# Binder edits at the regulatory-domain surface of an aspartate kinase

The binder covers a patch of its target where one face of a helix lies beside the edge of a strand, with a short loop closing one end. The middle is greasy, and polar and charged groups ring it. The target is aspartate kinase from an Oscillospiraceae bacterium, possibly one domain of it; the enzyme catalyzes the first step in making lysine, threonine and methionine from aspartate. Structures and binding effects here are all computed estimates, not measurements, and need experiments to confirm them.

Target sequence: MIKTITDIEFFPEVAIVTLNNIPNTPSSIANILSVIAENGISIDMISQTEPYKDKINLSFTLSQDDLSEVIGLTGKFKSLAPSIKADINGNNTKILLSGDGMRSESGVAAELFSLFAKENIRVKLITTAETEISCLIDIKDVEAAKKILL

Starting binder sequence: MSIDYEEFKKNFEYYKKSFEEAIEKGKISDETVEVFEYAMNDVTLTKDAKIFLLYYLLEKVLQ

The two are predicted to dock like this:
């Protein structure tokens, strides 16, 4: 299963920002993303929760070097929706796993998470595509992750 | 020298007070002071977010 992965890359110093209690409207996400883009901040992984009680949560990742700019935006997020609460943590590493074989192989994500579970590695965010899996983990777990993946 | 994050987190109020004292002594740039005060007074941020952001600012000052 892991052998269908042909490339593994580690990107250190990643921050995750989670905006909670966003009103469940299409304009809410669009306005938030527009504020980020207008300020020249490059975001990478993006994830949205399914609506619950007419609220959604949005998580996105960025280079830790850009946190000073994000701190300046929290007031603009609050102006868009007073209910928004922002959580921020850093010292994460993104692991990008890729391989064309993943297109035709089921269970790659399941095997990956089984290996992480053996080492008690918590994944903070995951995104997947046809031939890629991206995982965000705490820096403290990077050496353990390398041992099981490299 | 880098500060261990778990030690920092356990002693957040001490480090916050130390940073405030450094501001009073003029040892922190105006830009960093603005970010610090904005972050610490922002009701939008969780407590955990404020803890990490102070850690981040302290690491920048100490490098």
């Amino acid at each position: 299963m892991i052998k269908t992965i042909t490339d593994i890359e580690f990107f250190p110093e990643v921050a995750i920002v989670t905006l909670n209690n966003i009103p469940n409207t299409p304009s809410s996400i669009a306005n938030i993303l527009s504020v980020i883009a207008e300020n020249g901040i490059s975001i990478d992984m993006i994830s949205q929760t399914e609506p619950y009680k007419d609220k959604i949560n949005l998580s996105f990742t960025l280079s830790q070097d850009d946190l000073s700019e994000v701190i300046g935006l929290t007031g603009k997020f609050k102006s868009l929706a007073p209910s928004i609460k922002a959580d921020i943590n850093g010292n994460n590493t993104k692991i990008l796993l890729s391989g064309d074989g993943m297109r035709s192989e089921s269970g790659v994500a399941a095997e990956l998470f089984s290996l992480f579970a053996k080492e008690n590695i918590r994944v903070k965010l995951i995104t997947t595509a046809e031939t890629e899996i991206s995982c965000l983990i705490d820096i403290k777990d990077v050496e353990a992750a390398k041992k099981i993946l490299l | 020298m880098s500060i261990d994050y778990e030690e920092f987190k356990k002693n957040f109020e001490y480090y916050k007070k130390s940073f405030e004292e450094a501001i009073e002594k003029g040892k922190i740039s105006d830009e960093t002071v603005e970010v610090f005060e904005y972050a610490m007074n922002d009701v939008t941020l969780t407590k955990d977010a404020k803890i990490f952001l102070l850690y981040y600012l302290l690491e920048k000052v100490l490098q």

On the target, the helix offers Q64, L67, S68, I71, G72, T74 and K78. The strand offers K85, A86, D87 and I88, flanked by loop residues I84, G90 and N91, while D138, I139 and K140 lie at the margin. The binder is a 63-residue helical minibinder. Its second helix (V35, Y38) and third helix (A49, F52, L53, Y56, K60) cover the target's helix and I88. The loop between them, D42 to T46, runs along the strand, where T44 and T46 both pair backbone to backbone with A86.

Each variant below is compared with the baseline, the best design so far. A variant becomes the new baseline only if its computed binding goes up.

## Y56V

Y56 sits on the binder's third helix, where its ring rests on target L67 and it H-bonds to S68. The edit puts a small, greasy valine there. Computed binding goes down, and the model no longer settles on a placement for V56. Valine has neither the ring nor the hydroxyl, so the likely cost is the loss of both contacts.

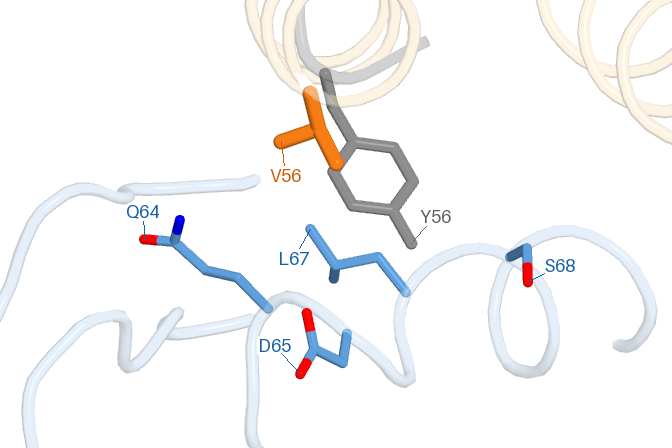
Close-up of Y56V, with the old side chain gray, the new one orange, and target residues Q64, D65, L67 and S68 blue. Throughout, dashed lines are the polar contacts of just the one model drawn; the discussion ignores those that don't recur across predictions.

## D48Y

D48 opens the third helix and only grazes target D87 and I88. The edit trades its negative charge for a large aromatic ring. Computed binding stays level. Y48 makes the same glancing contact with the same two residues, which fits the lack of change.

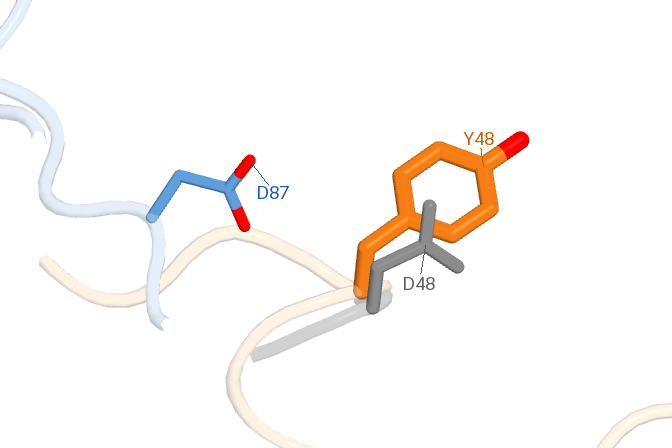
Close-up of D48Y beside target residue D87.

## Y38T/V43W/T46W

Three edits come together. Y38, on the second helix, lies against target I71 and G72 and H-bonds to the backbone of G75. V43 gives a backbone H-bond to K85. T46 pairs with A86 through its backbone, and also contacts and H-bonds to D87. The variant shortens the first and puts bulky tryptophans at the other two. Computed binding goes down by a large margin, with no dependable placement for any of the three new residues. Two large rings may be too much for a loop lying this close to the strand, but the edits cannot be judged separately.

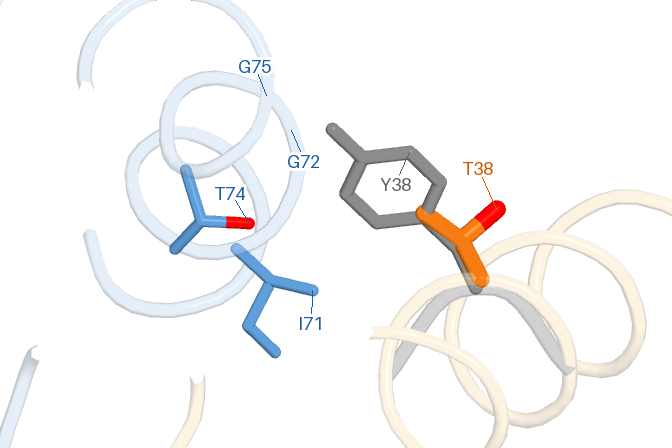
Close-up of Y38T, the variant laid onto the earlier design's pose, with target residues I71, G72, T74 and G75.

## T44V

T44 sits mid-loop, touching target I84 and K85 while its backbone pairs with A86. The edit swaps a hydroxyl for a methyl at nearly the same size. With this single change, computed binding goes up. V44 keeps the backbone pairing and now also reaches T74, K78 and the side of A86. A greasier side chain probably suits this spot better, even though H-bonds from Y38 to G75 and from Y56 to S68 drop out of the model. T44V is carried forward.

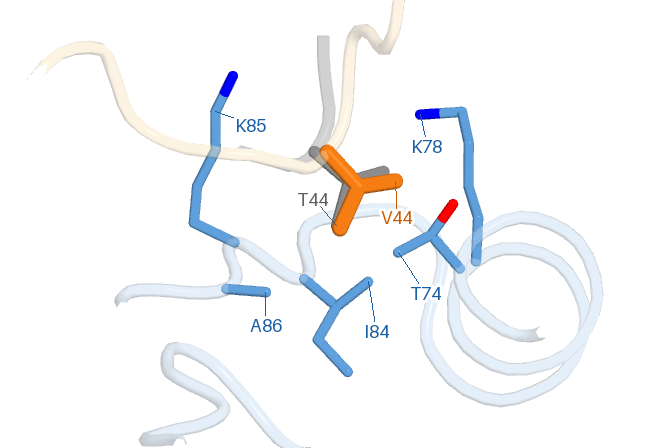
Close-up of T44V with target residues T74, K78, I84, K85 and A86.

## F52L

F52, on the third helix, nestles among target L67, I88, G90 and N91. Leucine keeps the greasy character but gives up the flat ring. The result is a steep drop: computed binding goes far down, and L52 has no reliable placement. Greasiness alone seems not to be enough here, and the aromatic ring probably matters.

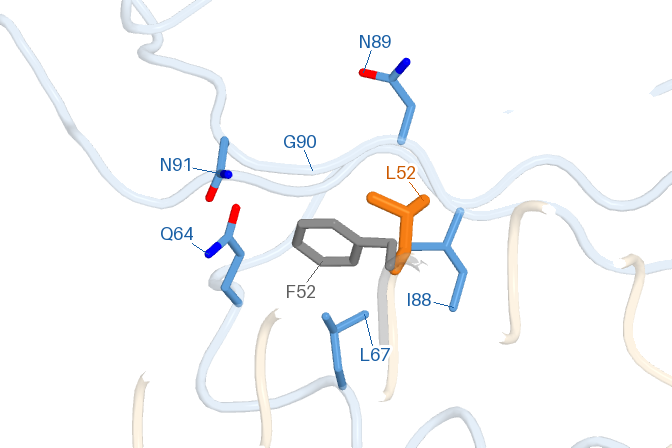
Close-up of F52L, the variant laid onto the earlier design's pose, with target residues Q64, L67, I88, N89, G90 and N91.

## F52Q

The same F52, with the same neighbors, is now replaced by glutamine, which is polar and has no ring. Computed binding goes down, though less severely than with leucine. Q52 still touches I88 and G90 but loses L67 and N91. Losing the ring again fits the direction of the change; the contacts do not explain why glutamine is the milder of the two.

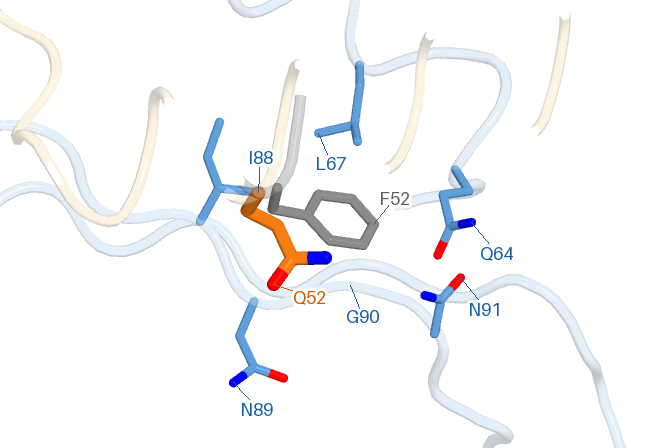
Close-up of F52Q with target residues Q64, L67, I88, N89, G90 and N91.

## Y38K

In the current baseline, Y38 has little to do, merely brushing target I71. The edit replaces its ring with a long, flexible, positively charged chain. Computed binding goes up. K38 now lies firmly against I71, perhaps because the greasy part of the lysine chain can rest on the isoleucine. Y38K joins T44V in the baseline.

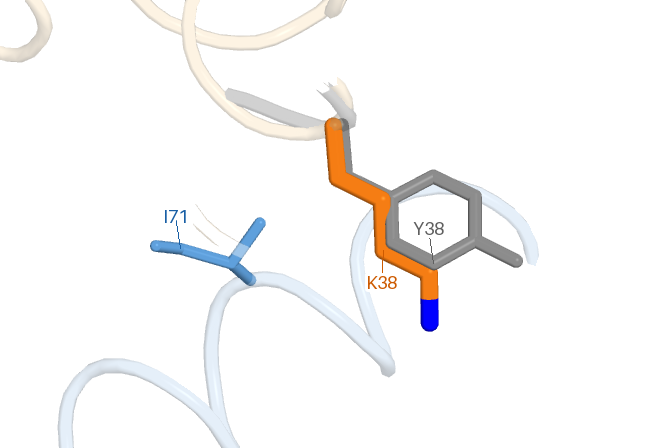
Close-up of Y38K with target residue I71.

## V44H/T46Y/F52Y

This variant changes three contact residues. V44 touches target T74, K78, I84, K85 and A86 and pairs with A86 through its backbone. T46 has that same pairing, plus contact and an H-bond with D87. F52 sits among Q64, L67, I88, G90 and N91. Histidine, tyrosine and tyrosine take their places. Computed binding goes far down, and the model is unsure where any of the three belongs. All three edits add polarity or bulk in a closely fitted region, but nothing here shows which one does the harm.

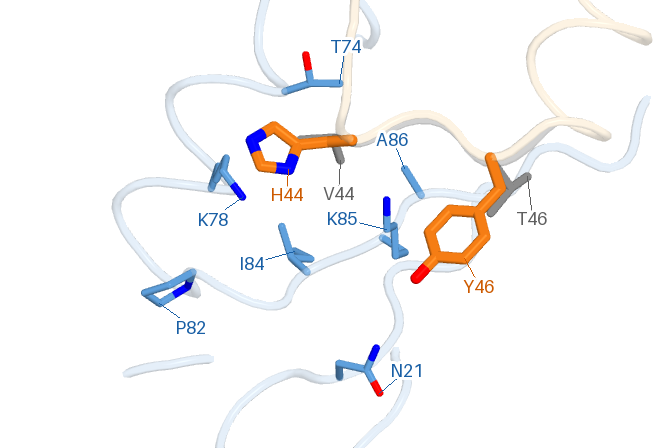
Close-up of V44H and T46Y, the variant laid onto the earlier design's pose, with target residues N21, T74, K78, P82, I84, K85 and A86.

## F52H

Here F52 changes alone, from a greasy ring to a smaller, more polar one. Computed binding again goes down heavily. H52 leaves all of the phenylalanine's neighbors and touches only target N89. Elsewhere K38 gains H-bonds to S68 and L45 meets A86, while D42 loses its contact with T74. An aromatic ring by itself does not seem to be enough; it probably has to be a greasy one.

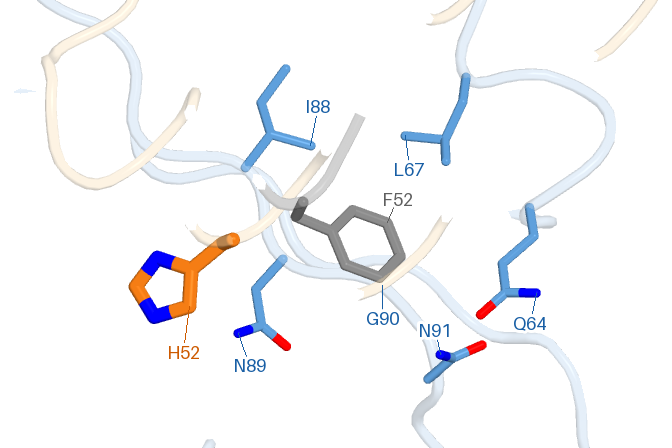
Close-up of F52H with target residues Q64, L67, I88, N89, G90 and N91.

## V43P/L53M

V43, in the loop, rests on target K78 and gives a backbone H-bond to K85. L53, on the third helix, touches L67, I71 and I88. Proline replaces the first and methionine the second. Together they send computed binding up. P43 keeps the backbone H-bond but not the K78 contact, and M53 touches the same three residues as before. Nearby, K38 gains H-bonds to T74 and to the backbone of I71, and L45 now reaches I71. Proline may help by stiffening the loop, but the gain cannot be assigned to either edit. Both are carried forward.

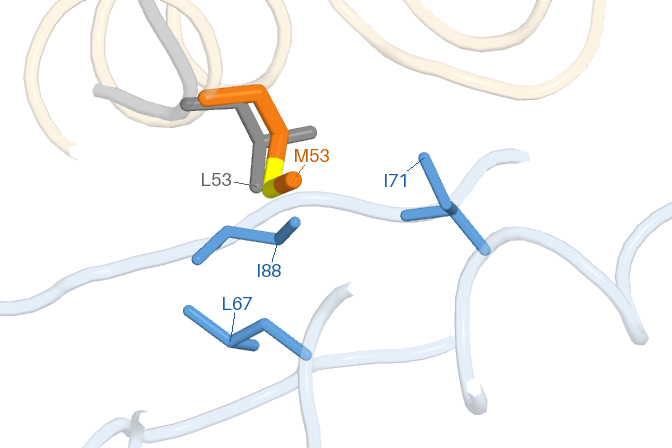
Close-up of L53M with target residues L67, I71 and I88.

## V44Y/L45M

V44 touches target T74, K78, I84 and K85 and holds its backbone pairing with A86; its neighbor L45 rests on I71. The variant enlarges the first to tyrosine and makes the second a more flexible methionine. Computed binding goes down by a wide margin, and neither new residue finds a trustworthy position. Tyrosine is much larger than valine and may not fit, though the role of L45M stays open.

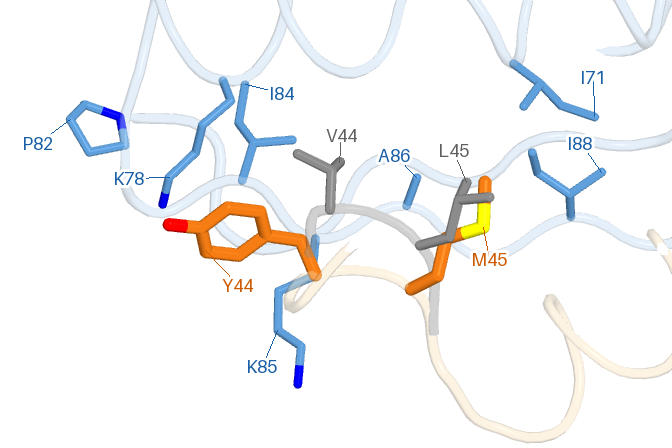
Close-up of V44Y and L45M with target residues I71, K78, P82, I84, K85, A86 and I88.

## L45Y

L45 changes alone here, its contact with target I71 giving way to whatever a large, partly polar ring can find. Computed binding falls a long way down. Yet Y45 is not idle: it H-bonds to T74 and touches T74, A86 and I88. Meanwhile K38 loses its contact with I71 and its H-bond to that residue's backbone, and V35 and F36 move onto I71. The larger ring probably disturbs its neighbors more than its own contacts repay.

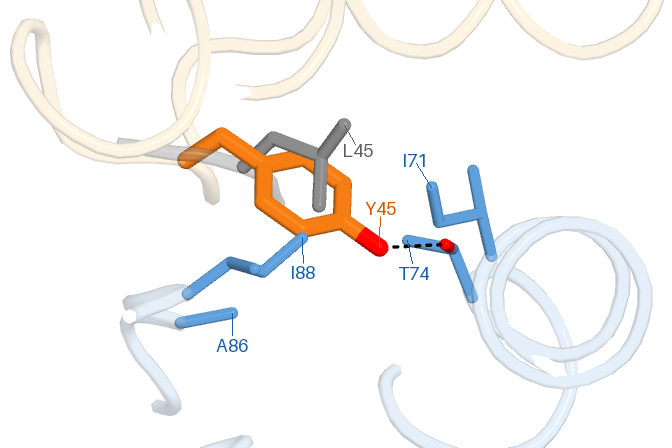
Close-up of L45Y with target residues I71, T74, A86 and I88.

## E59R

E59, on the third helix, has no steady contact with the target. The edit reverses its charge. Computed binding is essentially unchanged. R59 makes only passing contact with target E13, Q64 and N91, in keeping with a position at the edge that carries little weight.

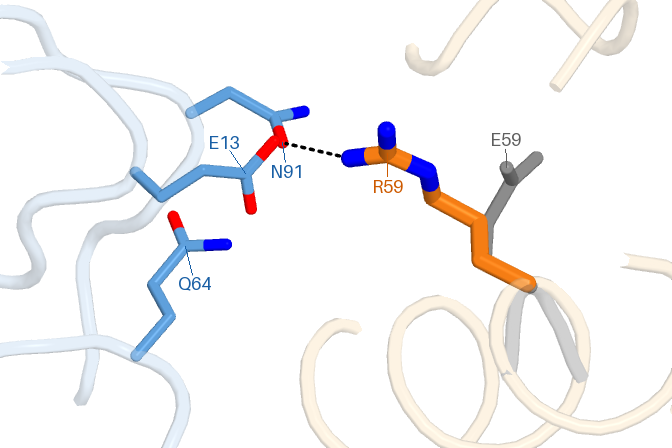
Close-up of E59R with target residues E13, Q64 and N91.

## E20K/D48N/F52M

E20, on the first helix, has no steady target contact. D48 holds its negative charge close to that of target D87. F52 fills its usual place among Q64, L67, I88, G90 and N91. Lysine, asparagine and methionine replace them. Computed binding goes sharply down. K20 still touches nothing steadily, N48 only skims D87 and I88, and M52 keeps just I88 and G90. K38 also loses its contacts with I71 and T74. The loss of the ring at position 52 is the likeliest cause, given the earlier single edits there, but this variant does not isolate it.

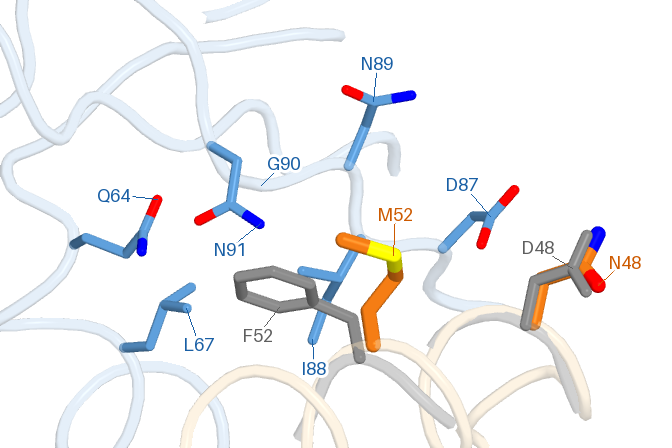
Close-up of F52M and D48N with target residues Q64, L67, D87, I88, N89, G90 and N91.

## Y5R/D48N/Y56H

Y5, on the first helix, grazes target N91. D48 still faces the like charge of D87. Y56 now rests on Q64 and H-bonds to its backbone. The variant places arginine, asparagine and histidine at these positions. Computed binding goes up. R5 settles on N91 and forms a salt bridge with D138, N48 H-bonds to D87 and to the backbone of I88, and H56 keeps both of the tyrosine's contacts. Better-matched charges at positions 5 and 48 offer a plausible reason, though the three edits are not separated. All three enter the baseline.

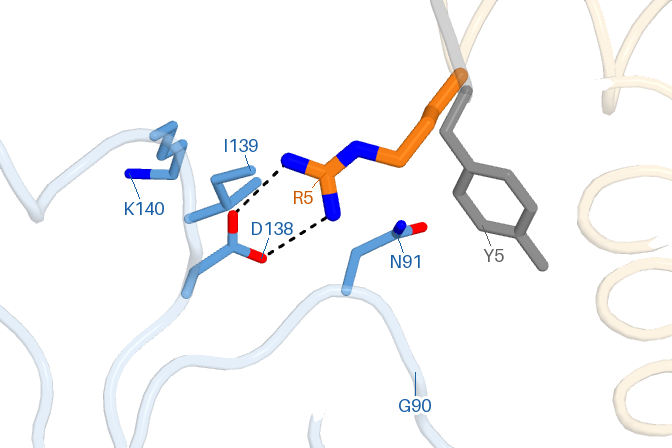
Close-up of Y5R with target residues G90, N91, D138, I139 and K140.

## R5F/S18G/E59R

R5 holds target N91 and the salt bridge with D138. S18, on the first helix, has no steady target contact, and E59 barely meets N91. The edits bring in phenylalanine, glycine and arginine. Computed binding holds steady. F5 only skims N91 and the salt bridge to D138 is gone, but R59 forms a new one with E13, and F52 regains Q64 and N91. These gains may offset the losses, which also include K38's contact with I71.

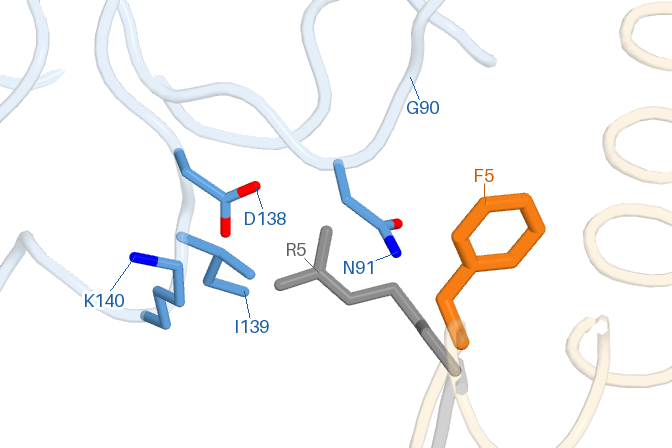
Close-up of R5F with target residues G90, N91, D138, I139 and K140.

## D42P/V44A

D42, in the loop, touches target T74 and H-bonds to it. V44 lies against T74, K78, I84 and K85 while its backbone pairs with A86. Proline and alanine replace them. Computed binding goes far down, and the model cannot place either residue with confidence. Proline cannot supply the aspartate's side-chain H-bond, and alanine is smaller than valine; either loss could contribute.

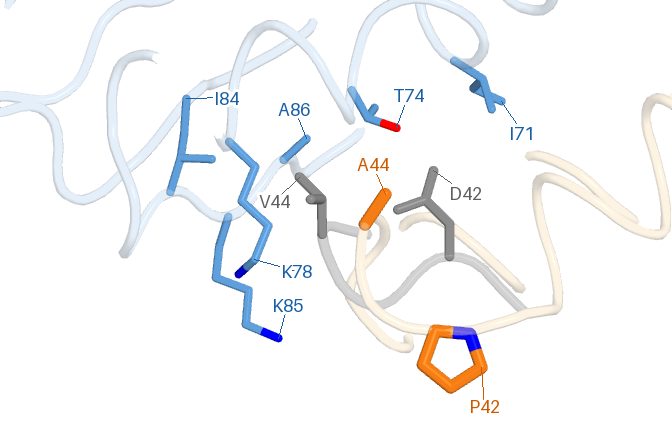
Close-up of V44A and D42P, the variant laid onto the earlier design's pose, with target residues I71, T74, K78, I84, K85 and A86.

## The best design

The best design is the baseline that Y5R/D48N/Y56H produced. It differs from the start by Y5R, Y38K, V43P, T44V, D48N, L53M and Y56H, and its computed binding is far above the starting design's.

Final binder sequence: MSIDREEFKKNFEYYKKSFEEAIEKGKISDETVEVFEKAMNDPVLTKNAKIFMLYHLLEKVLQ

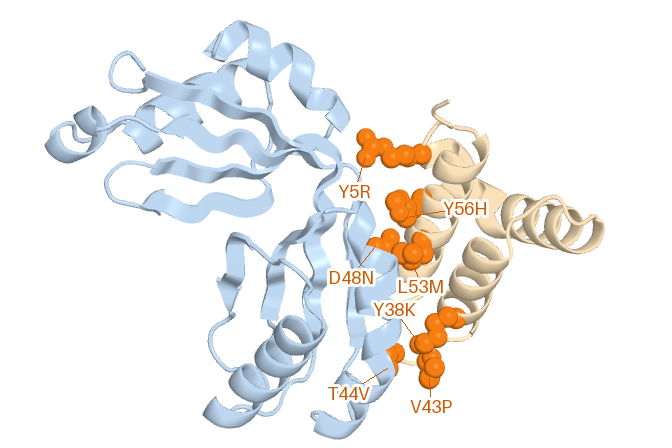
The whole final complex, target pale blue and binder pale orange, with the side chains that differ from the start as orange spheres.

## What this target wants from a binder

The predictions favor a greasy core with a closely fitted loop beside it. Position 52 is the clearest case: phenylalanine, set against L67, I88 and G90, outdoes leucine, glutamine and histidine in single edits, and variants carrying tyrosine or methionine there also fall.

In the loop, position 44 favors valine, greasy and mid-sized, over threonine. Alanine, histidine and tyrosine appear only in variants that fall far, always with other edits. Position 45 favors leucine over tyrosine; methionine there is untested alone. Threonine at 46, which pairs with A86 and H-bonds to D87, and aspartate at 42, which H-bonds to T74, look worth keeping, though their replacements were tried only in combination. Proline at 43 is acceptable alongside methionine at 53, and tryptophan at 43 is a doubtful choice.

Around the core, lysine at 38 is favored over tyrosine, lying against I71. Position 56 wants a side chain that can both touch the target and H-bond: valine loses ground, while histidine belongs to a variant that gains. Near D87, asparagine at 48 avoids the like charge of aspartate, but its own contribution is unproven. Arginine at 5 can pair with D138, yet its loss can apparently be offset. Position 59 tolerates either charge.

What the predictions disfavor is bulk along the strand and any loss of the phenylalanine at 52. New contacts are no guarantee either, as L45Y shows: a residue can find partners of its own and still weaken the computed interface around it.